# Reading the interface of a minibinder for a bacterial pseudouridine synthase

The target is a bacterial pseudouridine synthase, or one domain of it: MALSYYIVYKPFGVLSQFSGEGNTLGMLSDFPSDVYPVGRLDKDSEGLLLLTNDTRLNHLLLDPNYSHERTYWVQVEGEITDQALKDLESGVEISVNKKIHKTLKAKAERLKDVARLLPERDPPIRFRKNVPDSWIAITLKEGKNRQVRKMTAAVGFPTLRLVRWSLEGLSIKGFGVGDVRLLDGTTLYPTLGISGKGQTSEGIKKPQYQKTKKKKRY

The starting design is a 94-residue minibinder: SLEGLTEEEQVEEIGPEEAAEYAEELDDAEERAFNREFIGWARRRLRKLQREHREFQERVRRSGREPSQEDRETEEEFQILIAFLQRMIAEAAQ

Here is the predicted structure of the unmutated complex.
């Protein structure tokens, strides 16, 4: 089969898989039988999910030696403080598989006008009357399970809504919830910061990166 | 207090430390479900990739020529990707 690439705005409550009880990716589109998500989003998270049958791209995006940036838009309970943002950026201690992990340096900033750029969640989050909230963007070079949720909780501002906004230059800007778009690999690779040659009938090319990132041993 | 609230409403009222603990518990169940399906897909993809690798090697052999630099790079890539899938399957099965 030819290589194919899909970007999805995964809705809240949808599993990042095709089988199992409840809502799965199959409800969003008739995907080719050989495509699969690159990584996963939690059932209670939304946003960018890339599906492909391109094993090379899977390798490049999932191998920890290739630290790709992932940006999340996060609605937290409370009005996040400047100190909490600094703590998120410098690293926080979180539990991963019952072991303490100090998160890598990250970017964190307040967002404005999120309602203009992001669809409402369905179902809506529950707000208690007179409980404030705020929106931030967090950019990570790692992806431990539920890491963003653990980080915001650790600094005192639990996550209410989590949306993966982008992976490198690839984003869900302009997407509606549940949208599925077919992408071309020759466009996708540069967008992800991967300098790729055209696909062959074998579907495998040596990767070439456009960015000058160093591999990290964390 | 959490008395009289549904499980979902209780989660919304818990403090940051309880929220972190609760988030970790949900983490395990979702990871296991994902890993089970991922292993199935990865094994099917691995079998297909190994078949494609054998077909590539046969095409190079039947050409009667010495492998080009591009052929050697393609062979190396097959080996890297096969090893990657095998590693991912092994890690997901832990």
């Amino acid at each position: 089969m030819a290589l194919s690439y899909y970007i999805v705005y995964k809705p809240f409550g949808v599993l990042s898989q095709f089988s199992g009880e409840g809502n799965t990716l199959g409800m969003l589109s008739d995907f080719p039988s050989d495509v699969y998500p690159v990584g996963r989003l939690d059932k209670d998270s939304e946003g960018l999910l890339l599906l492909t049958n391109d094993t090379r791209l899977n390798h490049l995006l999932l191998d920890p030696n290739y630290s790709h940036e992932r940006t999340y838009w996060v609605q937290v309970e409370g009005e996040i403080t400047d100190q909490a943002l600094k703590d998120l950026e410098s690293g926080v201690e979180i539990s991963v598989n019952k072991k303490i992990h100090k998160t890598l340096k990250a970017k964190a900033e307040r967002l404005k006008d999120v309602a203009r750029l992001l669809p409402e969640r369905d179902p809506p989050i529950r707000f208690r009357k007179n409980v404030p909230d705020s929106w931030i963007a967090i950019t990570l070079k790692e992806g431990k399970n539920r890491q963003v949720r653990k980080m915001t909780a650790a600094v005192g501002f639990p996550t209410l809504r989590l949306v993966r906004w982008s992976l490198e230059g690839l984003s869900i800007k302009g997407f509606g919830v549940g949208d599925v778009r077919l992408l071309d690999g020759t466009t996708l690779y540069p967008t992800l910061g991967i300098s790729g040659k055209g696909q062959t009938s074998e579907g495998i090319k040596k990767p070439q990166y456009q960015k000058t990132k160093k591999k990290k041993r964390y | 207090s959490l008395e009289g609230l549904t499980e979902e409403e209780q989660v919304e009222e818990i403090g940051p430390e309880e929220a972190a603990e609760y988030a970790e518990e949900l983490d395990d169940a979702e990871e296991r479900a994902f890993n089970r399906e991922f292993i199935g897909w990865a094994r099917r993809r691995l079998r297909k990739l190994q078949r494609e690798h054998r077909e590539f090697q046969e095409r190079v052999r039947r050409s009667g020529r010495e492998p080009s630099q591009e052929d050697r790079e393609t062979e190396e890539e097959f080996q890297i990707l096969i090893a990657f899938l095998q590693r991912m399957i092994a890690e997901a099965a832990q």

The binder's second helix lies across the target loops that carry Gln17, Tyr36, Arg40 and Asn145. Its third helix meets the target's helical stretch from Thr55 to Leu62, and its first reaches target Arg128. Every structure and binding effect described here is computed, not measured.

Each trial alters the baseline, the best design so far, which at first is the starting design.

## Helix 2 and the loop around target Gln17

What happens when E37Q/E52N replaces two acids on helix 2 with amides?

Prediction: The effect on binding is neutral, and the baseline stays. Gln37 keeps the hydrogen bonds that Glu37 makes to target Ser19 and the Phe18 backbone, though it loses the one to target Tyr36. This suggests that the loop needs a hydrogen-bond partner more than a charge. Position 52 has little target contact in either form.

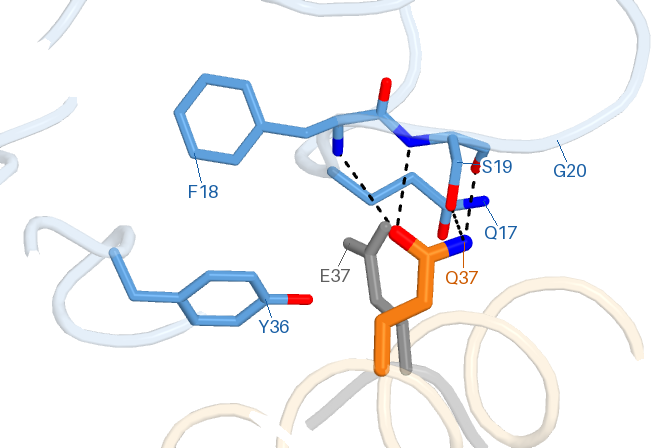
E37Q is shown with the old side chain gray, the new one orange, and target Gln17, Phe18, Ser19 and Tyr36 blue. Dashes in these pictures mark polar contacts in a single prediction; a bond that most other predictions lack is treated as absent in the text.

Does a longer side chain one turn earlier, A33Q, make a difference?

Prediction: Binding is computed to be about the same, so Ala33 remains. Alanine grazes target Gln17. Glutamine also reaches target Ser19, Gly20 and Glu21, but only lightly, and in the shifted pose binder Phe34 leaves target Tyr36.

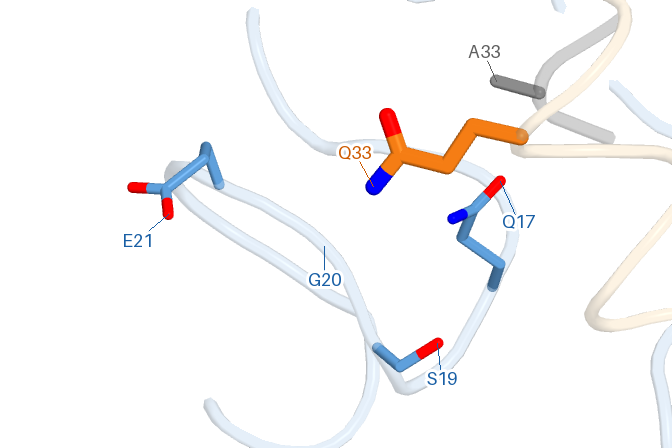
A33Q appears beside target Gln17, Ser19, Gly20 and Glu21.

What if that substitution comes with a ring hydroxyl, as A33Q/F38Y?

Prediction: No clear change is expected, and neither substitution is kept. Gln33 again skims the loop. Tyr38 rests against target Tyr36 as Phe38 does, although the backbone hydrogen bond there is lost.

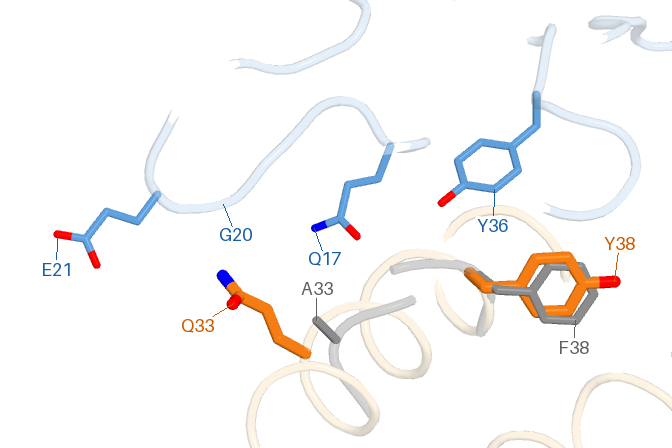
A33Q/F38Y is drawn with target Gln17, Gly20, Glu21 and Tyr36.

## Helix 2 between target Met1 and Asn145

How does the binder respond to E18A/K48H, near opposite ends of helix 2?

Prediction: The pair is predicted to improve binding and becomes the baseline. His48 settles against target Met1, which Lys48 only brushes, while position 18 has no lasting target contact before or after. The pose shifts: binder Glu24 gains a salt bridge to target Lys150, binder Glu30 meets target Leu15, and binder Glu7 approaches the like-charged target Asp44. This trial cannot divide the credit between the substitutions.

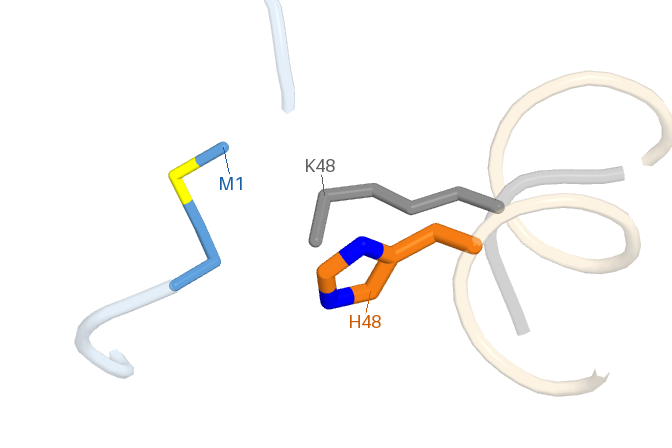
K48H is shown next to target Met1.

What does a charge reversal, E31K, do in this background?

Prediction: The computed effect is negligible, and Glu31 stays. The glutamate lies against target Arg40 and hydrogen-bonds to target Asn145, whereas lysine hardly engages either. Those contacts therefore seem dispensable.

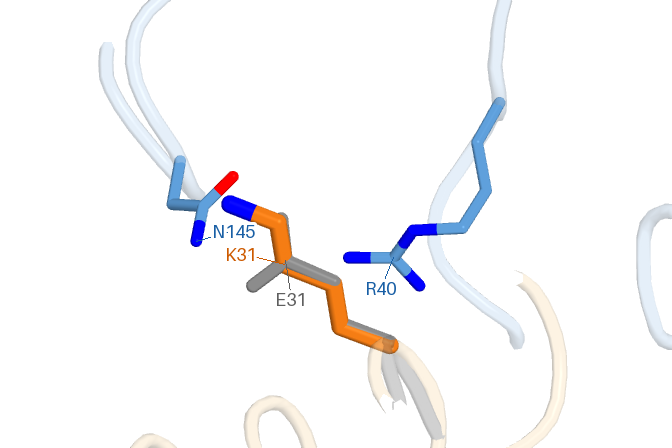
E31K is drawn with target Arg40 and Asn145.

And if H48I exchanges the histidine ring for a branched hydrocarbon?

Prediction: Binding is expected to hold steady, so His48 is retained. Isoleucine makes only glancing contact with target Met1, which suggests that histidine's closer fit contributes little.

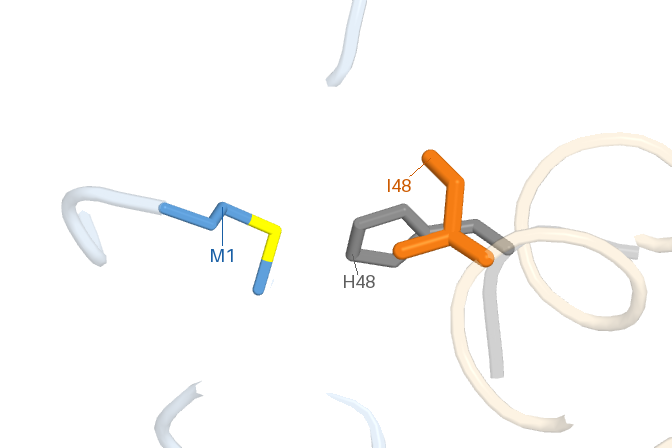
H48I appears beside target Met1.

## The face formed by helices 2 and 3

What follows from E37D/F84E, which shortens an acid on helix 2 and adds one to helix 3?

Prediction: The pair is predicted to impair binding and is dropped. Asp37 preserves the hydrogen bonds of Glu37. Phe84 lies against target Asn58, His59 and Leu62, whereas Glu84 contacts target Thr55 and His59. Replacing a nonpolar ring beside a leucine with a charge is the likelier cause, but the pose also moves and neither substitution is tested alone.

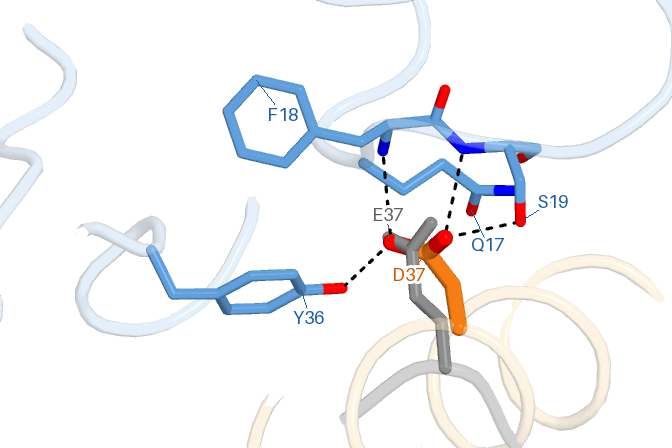
E37D is shown with target Gln17, Phe18, Ser19 and Tyr36.

Does it matter if R45Q/E77L removes a charge from each of these helices?

Prediction: The computed effect is neutral, leaving the baseline in place. Like Arg45, Gln45 hydrogen-bonds to target Thr55 and the Asn53 backbone. Leu77 gives up the salt bridge from Glu77 to target Arg56 but leans on that same arginine, which may compensate.

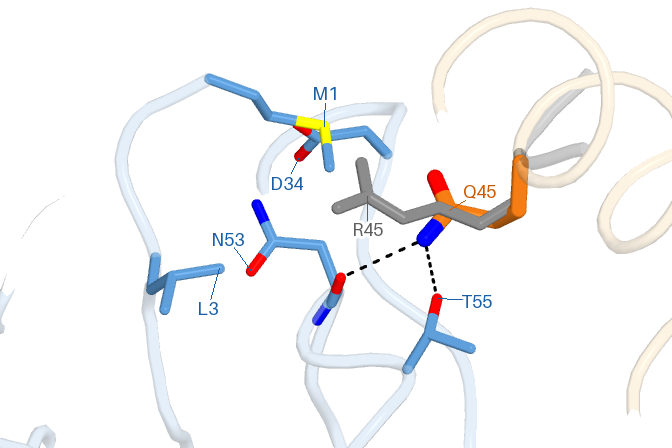
R45Q is drawn among target Met1, Leu3, Asp34, Asn53 and Thr55.

What about D27Q/F38D, which takes an acid from one position and puts one at another?

Prediction: The effect on binding is strongly negative, and both are discarded. Asp27 forms a salt bridge with target Arg40 and touches target Arg146, while Phe38 sits against target Tyr36. Neither replacement holds any steady contact, and the pose shifts. Losing a charge pair and an aromatic contact together plausibly loosens helix 2, though their shares are unknown.

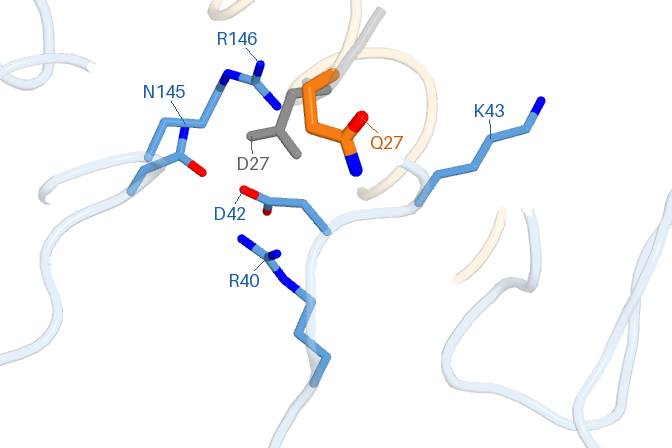
D27Q appears with target Arg40, Asp42, Lys43, Asn145 and Arg146.

What happens when H48K restores the original lysine, with Ala18 still present?

Prediction: Binding is computed to be essentially unchanged, and the baseline keeps His48. Contact with target Met1 becomes faint, as it does with isoleucine. This hints that E18A matters to the earlier gain, although no direct contact explains how.

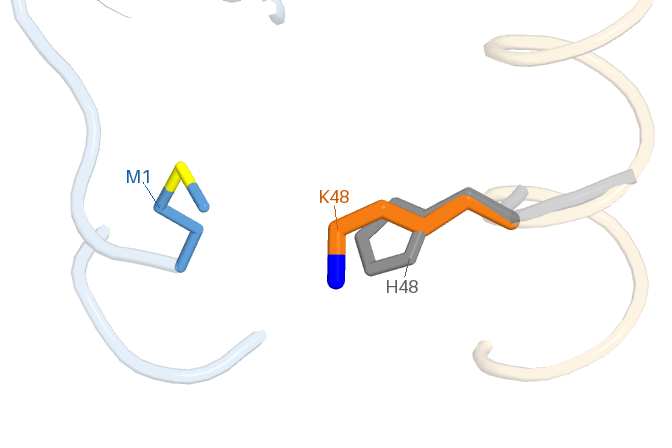
H48K is shown beside target Met1.

## The surface around target Arg40

How does the design fare with the smaller side chains of E9A/F34L?

Prediction: The combination is computed to be unfavorable and is not kept. Ala9 loses only a marginal contact with target Arg126. Phe34 spans target Ser16, Tyr36 and Arg40, whereas Leu34 meets target Gln17 and Arg40, and binder Asp27 loses its salt bridge. The broad ring may help organize this patch, though its role is not isolated.

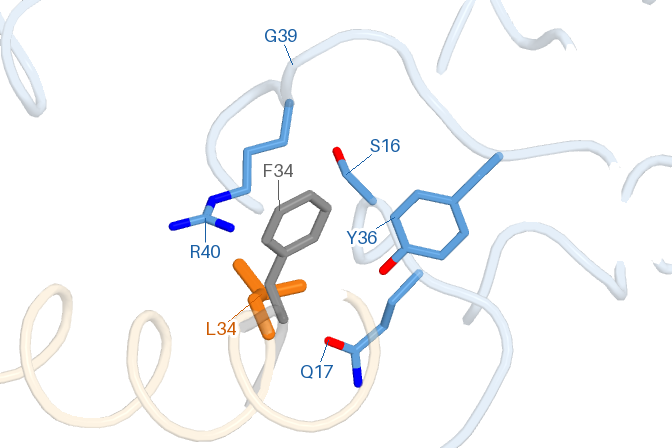
F34L is drawn with target Ser16, Gln17, Tyr36, Gly39 and Arg40.

What does a flexible nonpolar side chain do nearby, in E31M?

Prediction: Little difference in binding is expected, so Glu31 remains. Methionine stays against target Arg40 but lacks the hydrogen bond to target Asn145. With glutamate, lysine and methionine all comparable, position 31 looks tolerant.

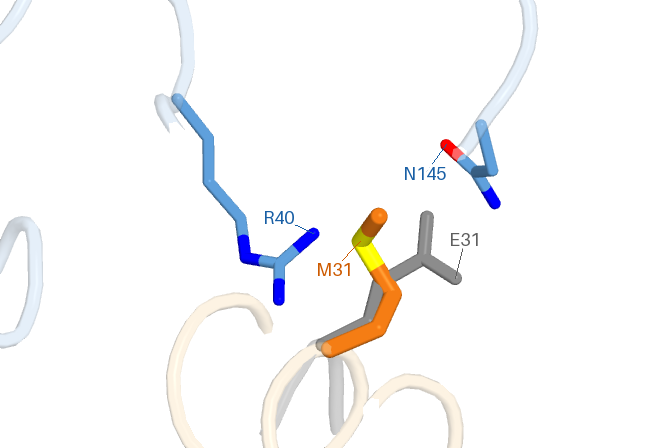
E31M appears beside target Arg40 and Asn145.

And what of the larger side chains in F34Y/L81F?

Prediction: The computed effect is negative, and the baseline stands. Tyr34 adds a hydrogen bond to the backbone of target Gly39 but loses contact with target Ser16. Phe81 keeps target Thr55 and Arg56 while losing His59, which Leu81 reaches. Either larger residue may fit less well, and the added hydrogen bond apparently does not offset the cost.

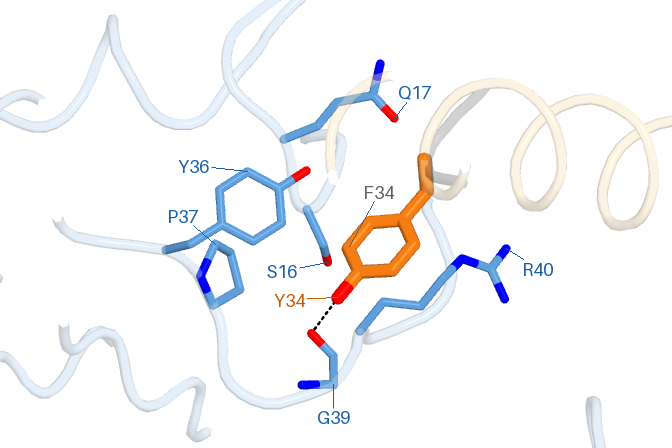
F34Y is shown among target Ser16, Gln17, Tyr36, Gly39 and Arg40.

## Helix 1 near target Phe12 and Asp44

What happens when E7P places a proline near the start of helix 1?

Prediction: The substitution is computed to be favorable and joins the baseline. Glu7 sits close to target Asp44, another negative charge, whereas Pro7 nestles against target Phe12. Binder Glu8 also gains contact with target Ile125. Relief of repulsion and new nonpolar contact probably both help, and a helix's first turn generally accommodates proline well.

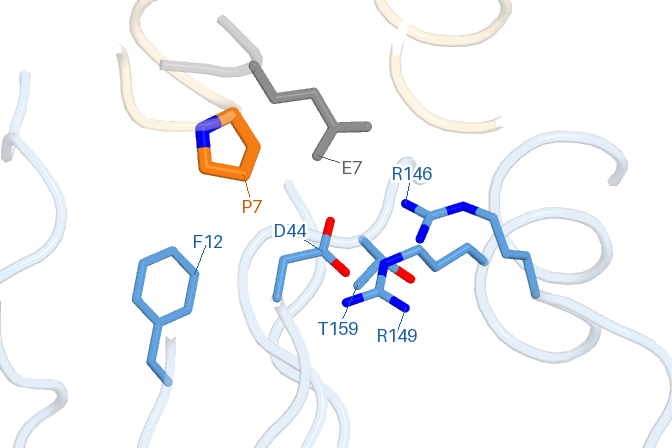
E7P is drawn with target Phe12, Asp44, Arg146, Arg149 and Thr159.

What if E8W/E9L makes the next two positions nonpolar as well?

Prediction: The pair is predicted to impair binding greatly and is rejected. Trp8 reaches target Phe12 but gives up both the salt bridge from Glu8 to target Arg121 and the contact with target Ile125. Leu9 finds no stable partner, and several helix 2 contacts rearrange. The lost charge pair is a plausible cause, but a role for Glu9 remains possible, since both trials that replace it fare worse.

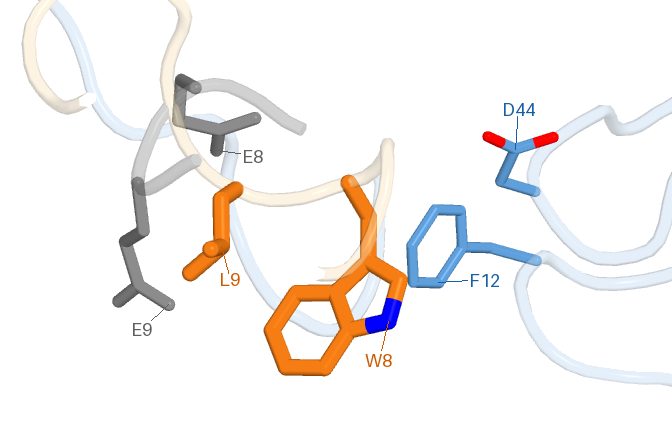
E8W/E9L is shown near target Phe12 and Asp44, with the old binder laid onto the new pose.

## The whole interface

The best design carries E7P/E18A/K48H and is predicted to bind far better than the start: SLEGLTPEEQVEEIGPEAAAEYAEELDDAEERAFNREFIGWARRRLRHLQREHREFQERVRRSGREPSQEDRETEEEFQILIAFLQRMIAEAAQ

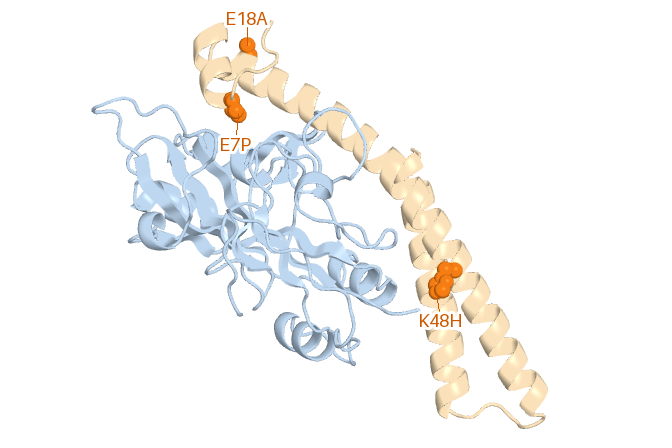
The final complex has the target in pale blue, the binder in pale orange, and the side chains that differ from the start as orange spheres.

What does this target want from a binder? On helix 1, the predictions favor proline over an acid at position 7, near target Phe12 and Asp44, and an acid at position 8 for target Arg121.

On helix 2, they favor Asp27 opposite target Arg40, phenylalanine at 34, an aromatic ring at 38 against target Tyr36, and a hydrogen-bond acceptor at 37 for target Phe18 and Ser19. Binder Glu24 and Trp41 also make modelled contacts but are untested. On helix 3, they favor nonpolar Leu81 and Phe84 against the target helix. Binder positions 31, 33, 45, 48 and 77 tolerate the alternatives tried.

The predictions argue against acids in place of Phe38 or Phe84, resizing Phe34 or Leu81, and removing the charge of Glu8 or Asp27. Each of these cautions comes from paired substitutions, so the cost of any single one remains an inference.